# Design review: a nanobody against a Eubacteriales helix-turn-helix transcriptional regulator

Target sequence: MQSYERKQGRQMPQFVQTEQQRELIESLVRELPLYRKKMHMSQAELGDAIGKSRQKISEMERGAAPLGWDTYLAILMVLGAHGVLEPRGRDAERLAATGKLIGGRIRL

Starting nanobody (VHH): DVQLQESGGGLVQAGGSLRLSCAASGSSIRRYFIGWWRQAPGKEREFVARISPSGNTLLADSVKGRFTISIDSAENTLALQMNRLKPEDTAVYYCFALRGGLYWGQGTQVTVSS

Predicted complex (target, then binder):
């Protein structure tokens, strides 16, 4: 199990994202600086929480680097743990659509 | 991997104070974003407070000025000092830790009577 999980974590996803995944990622990235402000998090702290450098977070927020699906899910976990995802509206729609794509629900 | 155990819940009169503790084992508490959520009967869970590894705190608007969150690195514990308690604060309080994964305690009941 450990090696299987490590192998999947090291196995770069095909850079081919579904259109649905791309739309969800773009929606999240657009609001990420606002979410960070609500959470009182610097870019460095968000990076620390998800295993990315400050520089990588900055590049993702500016659109200078792609944001992968696994990074998107990790960010959702951080947002959920901080209670900054609204129970209705776009946040709820994003969570529901993400749940359908991973074959389960994202609870927070 | 970190395990969390809450304590300190109980019954208290409105206006009173209570101090919750969350003991961490398996890893140092300082490495985590660590904090509290609560769930009142019949309501959705809500965020209460969190302290970051760098010491930055975040409190929900509903508890600002009344609750204080802190860590004791020597005891490897998180604390929530709750003052001027209101019946609306009645809930099960859950400790959480976040770094790469999300870990939860089992909860401690706080009941605030009129």
């Amino acid at each position: 199990m450990q090696s299987y999980e490590r192998k999947q974590g090291r196995q770069m996803p095909q850079f081919v994202q579904t259109e649905q995944q791309r739309e969800l990622i773009e929606s999240l990235v657009r609001e990420l600086p606002l979410y960070r402000k609500k959470m009182h998090m610097s870019q460095a702290e968000l990076g620390d929480a998800i295993g990315k450098s400050r520089q990588k977070i900055s590049e993702m927020e500016r659109g200078a680097a792609p944001l992968g699906w696994d990074t998107y899910l990790a960010i959702l976990m951080v947002l959920g743990a901080h209670g900054v995802l609204e129970p209705r509206g776009r946040d709820a729609e994003r969570l529901a659509a993400t749940g359908k794509l991973i074959g389960g629900r994202i609870r927070l | 991997d970190v395990q969390l155990q809450e304590s300190g819940g109980g019954l208290v009169q409105a206006g009173g104070s209570l101090r919750l503790s969350c003991a961490a084992s398996g890893s140092s508490i300082r490495r985590y974003f660590i904090g509290w959520w609560r769930q009142a009967p019949g309501k959705e869970r809500e965020f209460v407070a969190r302290i970051s590894p760098s010491g930055n705190t975040l409190l929900a608007d509903s508890v600002k000025g009344r609750f204080t969150i802190s860590i004791d690195s020597a005891e490897n514990t998180l604390a929530l000092q709750m003052n001027r308690l209101k019946p609306e604060d009645t809930a099960v309080y859950y400790c959480f830790a976040l770094r790469g994964g999300l870990y939860w305690g089992q909860g401690t009941q706080v009941t605030v009577s009129s």

Numbering is sequential along each chain and follows no antibody scheme. The site centres on two target stretches, M39 to A49 and M77 to G83. The binder's CDR1 and CDR2 mainly face the first, its framework residues W37 and F47 cover the second, and CDR3 reaches both.

All structures are computed, and every verdict on binding reflects predicted interface quality, untested by experiment. Each candidate is built from and compared with the parent, the best design so far.

## CDR3 and CDR2 around target A49 and E45

The first candidate is P53V/L98G/G100L. Binder P53 has no steady contact, L98 rests against target M77 and V78, and G100 shares a backbone hydrogen bond with target A49. The result is a better predicted binder and becomes the parent. L100 keeps the bond and reaches target I50, V53 grazes E45 and D48, and G98 loses contact. Binder F33 trades target E45 for V78 and A81, perhaps compensating for the missing leucine.

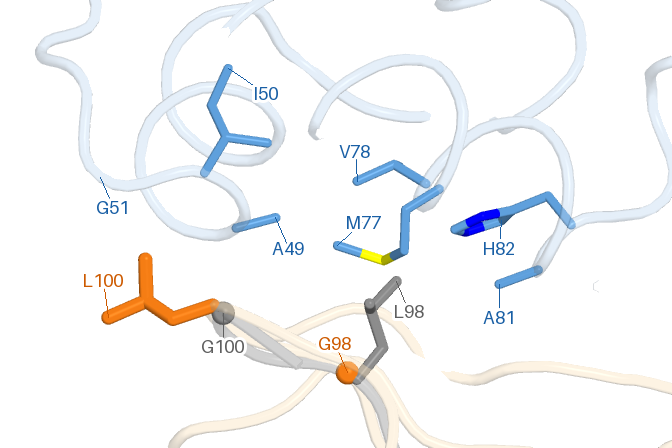
G100L and L98G near target A49, I50, M77 and V78, with old side chains gray, new ones orange and target residues blue. These views use one predicted model apiece and draw its polar contacts as dashes; the text follows the consensus of the predictions, so the two can differ.

R50S/S54V replaces an arginine hydrogen-bonded to target H82 and the M39 backbone, and a serine bonded to target E45. It is predicted to destabilize the complex greatly. No reliable pose emerges. Serine probably lacks arginine's reach, and valine has no hydroxyl to offer E45.

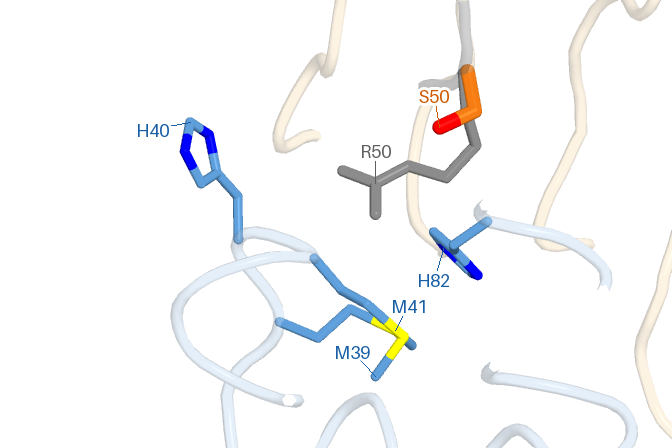
R50S laid onto the parent's pose, beside target M39, H40, M41 and H82.

In F96L/L102F, the original F96 brushes target A81, while L102 lies against M77 and A81. This is a far poorer predicted binder. Its placement is too uncertain to explain why, but keeping both residues hydrophobic is evidently not enough.

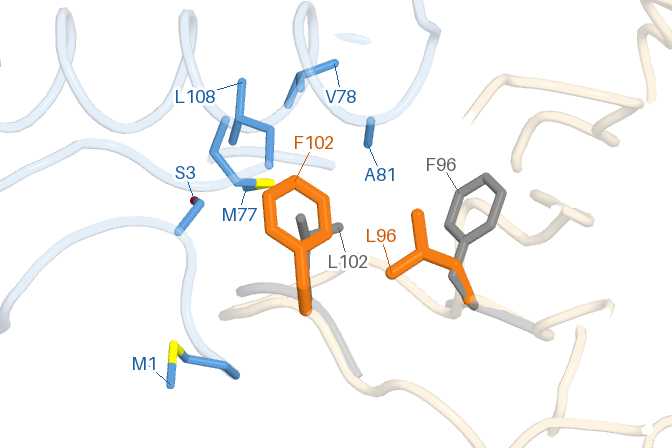
F96L and L102F superimposed on the parent's pose, near target M77, V78, A81 and L108.

R50Y/S54H/L102H changes the binder's links to target M39 and H82, to E45, and to M77 and A81, respectively. Strong destabilization is predicted, with no dependable binding mode. The rings may be unable to reproduce the hydrogen-bond geometry, and histidine is polar for leucine's hydrophobic patch.

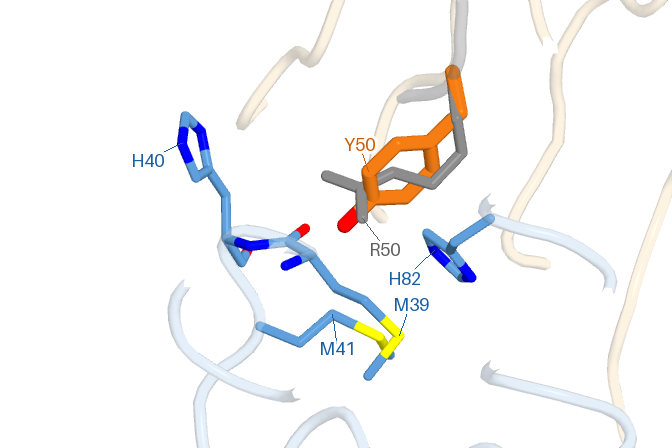
R50Y laid onto the parent's pose, with target M39, H40, M41 and H82.

N56S/L100Y alters a residue that skims target H40 and E45, along with the leucine beside A49 and I50. The candidate is a much poorer predicted binder and cannot be placed reliably. Tyrosine may fit badly beside I50, though N56S could also contribute.

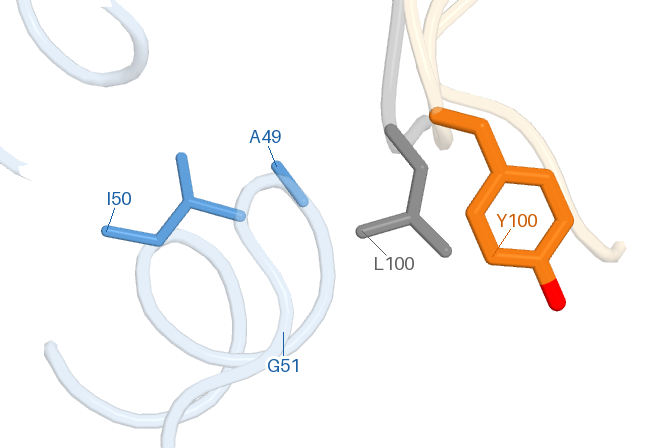
L100Y superimposed on the parent's pose, beside target A49, I50 and G51.

G98N/L100G adds a side chain where glycine has no steady contact and removes the leucine touching target I50. The pair is predicted to stabilize the complex and is carried forward. N98 hydrogen-bonds to target H82 and the A49 backbone, bridging the two stretches, while G100 bonds to the backbones of both D48 and A49. Binder R99 also meets target D48, and binder E44 forms a salt bridge with target R107. These polar links plausibly outweigh the lost packing.

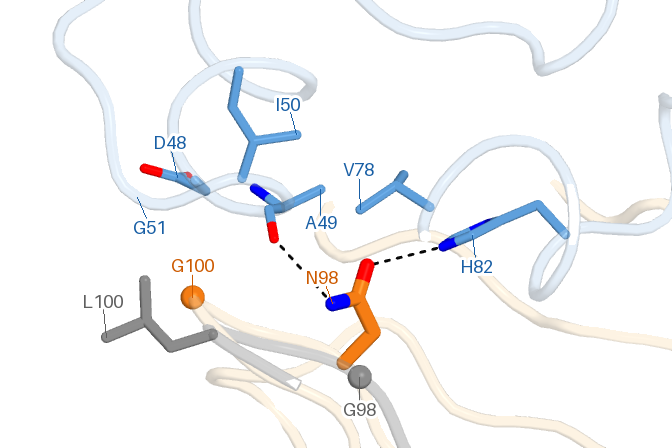
G98N and L100G among target D48, A49, I50 and H82.

V53P/T57I involves two marginal contacts, with target E45 and H40 respectively. It gives a better predicted binder, the new parent. Both residues remain marginal, but binder L58 now settles against target M39 and H40, and R50 against H82. The benefit may be indirect, through the shape of CDR2.

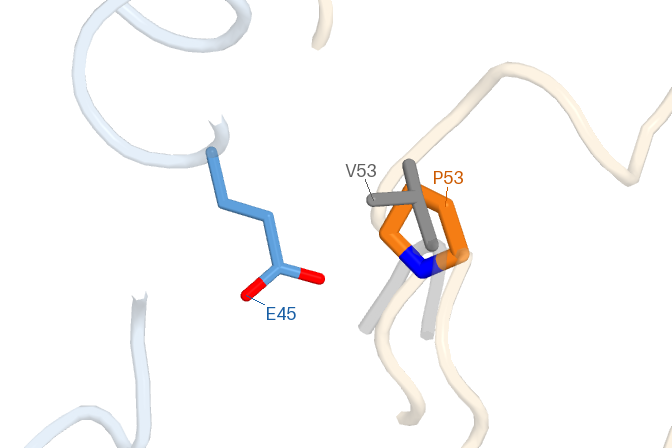
V53P beside target E45.

## CDR1 and CDR3 around target D48 and H82

F33Q/N98S replaces the ring lying on target M41, E45, A49 and H82, and the asparagine linking A49 to H82. It is predicted to destabilize the complex severely, leaving no trustworthy pose. Glutamine probably cannot match the ring's nonpolar surface, and serine may be too short to bridge.

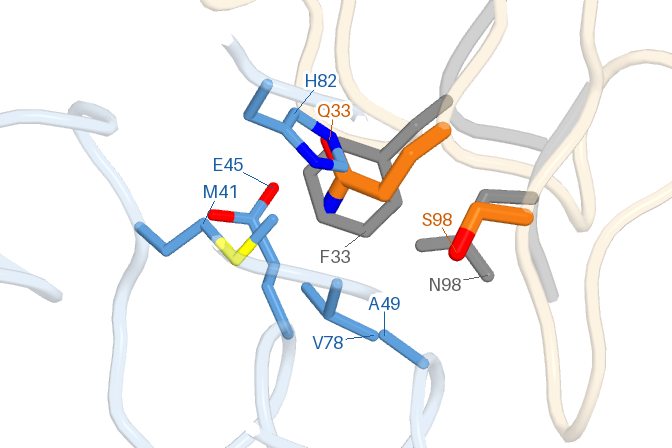
F33Q and N98S with target M41, E45, A49 and H82.

S28T/R31K changes two CDR1 residues that have no steady target contact. Predicted binding is essentially unchanged, and the parent stays. Neither new residue engages the target, which likely explains the indifference.

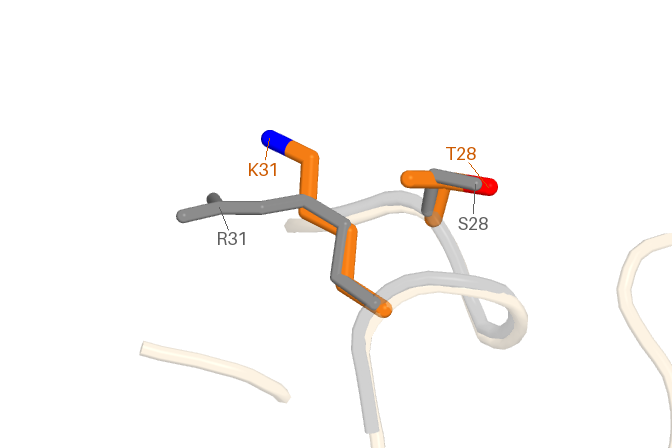
S28T and R31K, with no target residue close enough to draw.

N98F/G100R exchanges the asparagine bonded to target A49 and H82, and the glycine bonded to D48 and A49. A far poorer predicted binder results, with no clear placement. Phenylalanine cannot make asparagine's side-chain hydrogen bonds, and two large residues may crowd the loop.

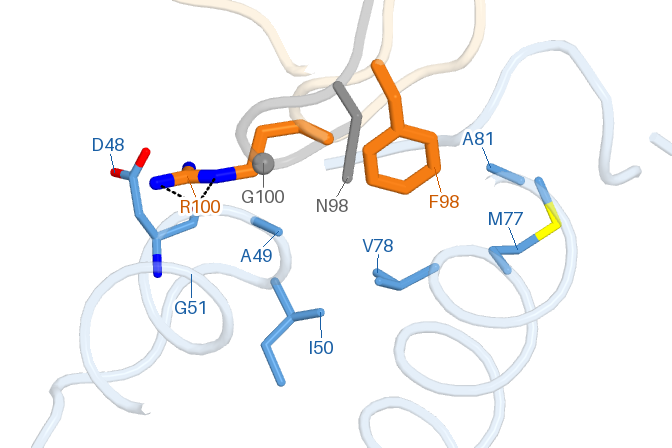
N98F and G100R near target D48, A49, I50 and V78.

In F96Q/R99H, the parent's F96 touches target A81 and R99 forms a salt bridge with D48. The replacements are predicted to be strongly destabilizing, and the pose is unresolved. Histidine, shorter and mostly neutral, probably gives up the salt bridge, while glutamine makes a nonpolar contact polar.

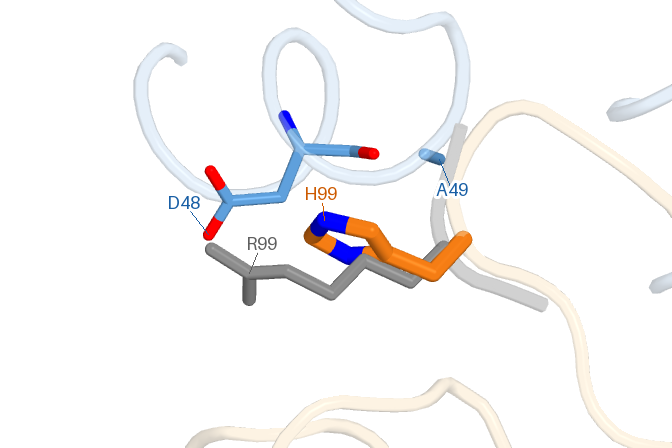
R99H laid onto the parent's pose, beside target D48 and A49.

F33I/R99N changes the ring spanning target M41, E45, A49 and H82, and the arginine paired with D48. The candidate is a much poorer predicted binder. I33 keeps only A49 and H82, N99 merely grazes D48 and A49, and binder L58 loses M39 and H40. Reduced packing and the missing charge may both matter.

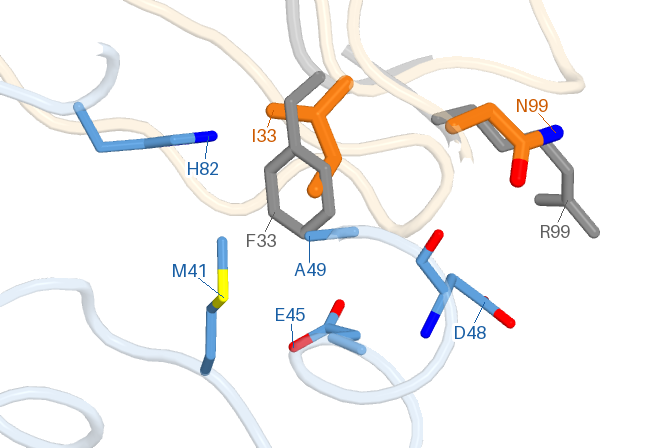
F33I and R99N with target M41, E45, D48, A49 and H82.

## The target's H40 loop and M77 patch

I34M/S52K replaces an isoleucine with no steady contact and a serine only lightly touching target E45. It is predicted to stabilize the complex, and both replacements are kept. K52 forms a salt bridge with E45, bonds to the H40 backbone and lies against both residues, although binder S54 loses its bond to E45. Lysine's reach and charge probably help. M34 stays off the target, but an indirect contribution is possible.

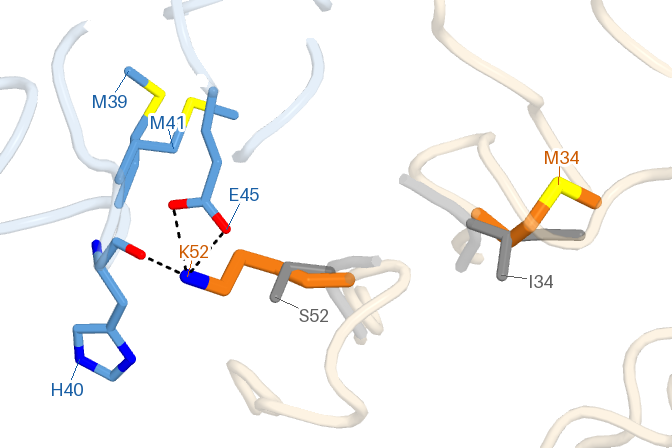
S52K and I34M with target M39, H40, M41 and E45.

K52S/L102D removes that lysine from target H40 and E45, and the leucine from M77 and A81. This is a far poorer predicted binder. S52 and S54 hydrogen-bond to E45, but the salt bridge is gone, D102 hardly reaches A81, and binder F96 loses A81. A carboxylate probably suits this nonpolar patch badly.

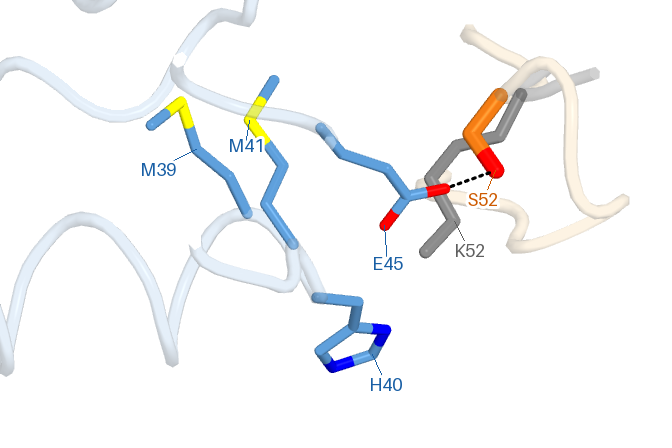
K52S beside target M39, H40, M41 and E45.

R99N/L102F alters the partner of target D48 and the leucine on M77 and A81. The candidate is a poorer predicted binder. F102 retains both contacts and adds V78, so a ring can fit here, but N99 makes no salt bridge and K52 loses its packing against H40. The losses seem to outweigh the gain.

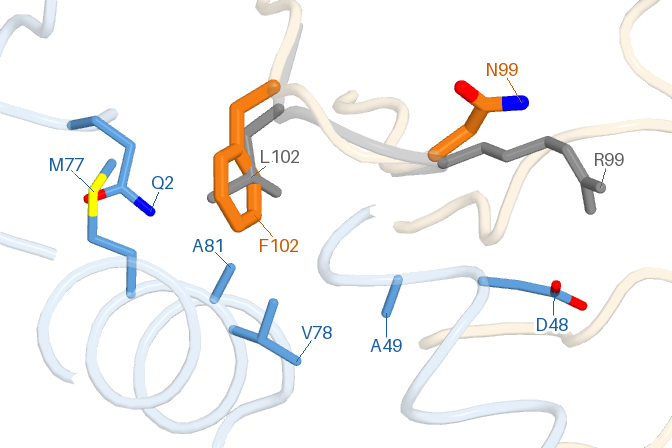
R99N and L102F with target D48, A49, M77, V78 and A81.

## Between target A49 and H82

L58I/N98L changes the leucine on target M39 and H40, and the asparagine between A49 and H82. It is predicted to destabilize the complex sharply. I58 preserves its contacts, whereas L98 touches A49 and V78 without either hydrogen bond, and binder F33 loses H82. Position 98 is therefore the likelier cause.

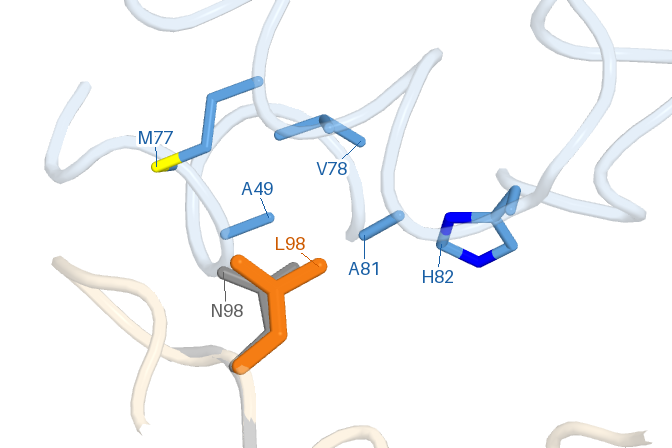
N98L among target A49, M77, V78, A81 and H82.

N98I/G100R replaces the same asparagine and the glycine bonded to target D48 and A49. The outcome is a much poorer predicted binder. I98 only rests on A49, while R100 keeps the A49 bond and reaches G51 but loses D48. Binder F33, W37 and F47 also shed contacts, suggesting a wider loosening.

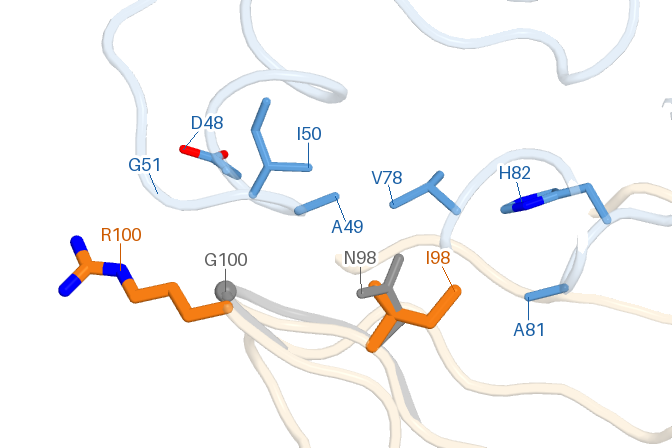
N98I and G100R near target D48, A49, G51 and H82.

F96A/N98I removes the ring on target A81 and the asparagine joining A49 to H82. A large destabilization is predicted. A96 has no steady contact, I98 touches only A49, and F33 again loses H82. A new backbone bond between binder G101 and target A49 apparently cannot compensate.

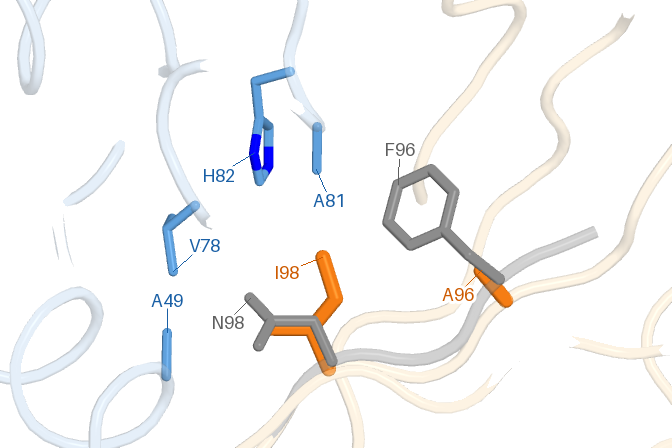
F96A and N98I with target A49, V78, A81 and H82.

## The whole interface

The best design is the I34M/S52K candidate: DVQLQESGGGLVQAGGSLRLSCAASGSSIRRYFMGWWRQAPGKEREFVARIKPSGNILLADSVKGRFTISIDSAENTLALQMNRLKPEDTAVYYCFANRGGLYWGQGTQVTVSS

It differs from the start by I34M/S52K/T57I/L98N and is a far better predicted binder, with a confidently modelled interface.

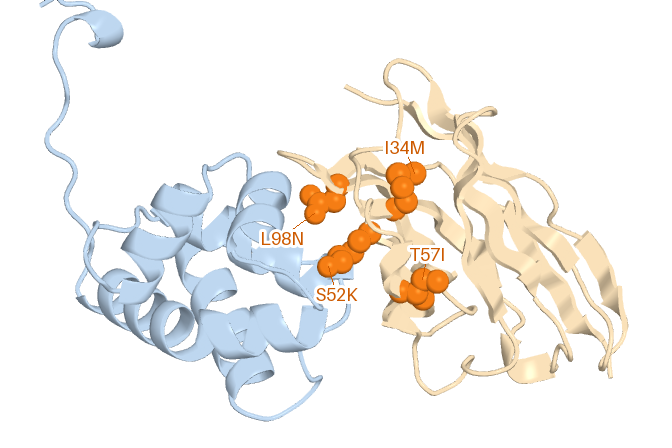
The final complex, with the target pale blue, the binder pale orange and side chains that differ from the start as orange spheres.

Replacements always come in groups here, so preferences at single positions are inferences. At the centre, the predictions favor an aromatic F33 across target M41, E45, A49 and H82, and an N98 amide bridging A49 and H82. They favor long, positive side chains nearby: K52 for target E45, R99 for D48, and R50 for H82 and the M39 backbone. Glycine at 100 allows backbone bonds to D48 and A49, although leucine also appears in an improved candidate.

Nonpolar packing completes the modelled interface, with binder L58 on target M39 and H40, F96 on A81, and L102 on M77 and A81. Framework residues W37, R45, F47 and W104 together engage target A81 to G83 and L108.

The predictions disfavor combinations that put a hydrophobic residue at 98, remove the ring at 33 or 96, drop the charge at 50, 52 or 99, place tyrosine or arginine at 100, or make 102 polar. Conservative changes at 28 and 31 offer no predicted gain.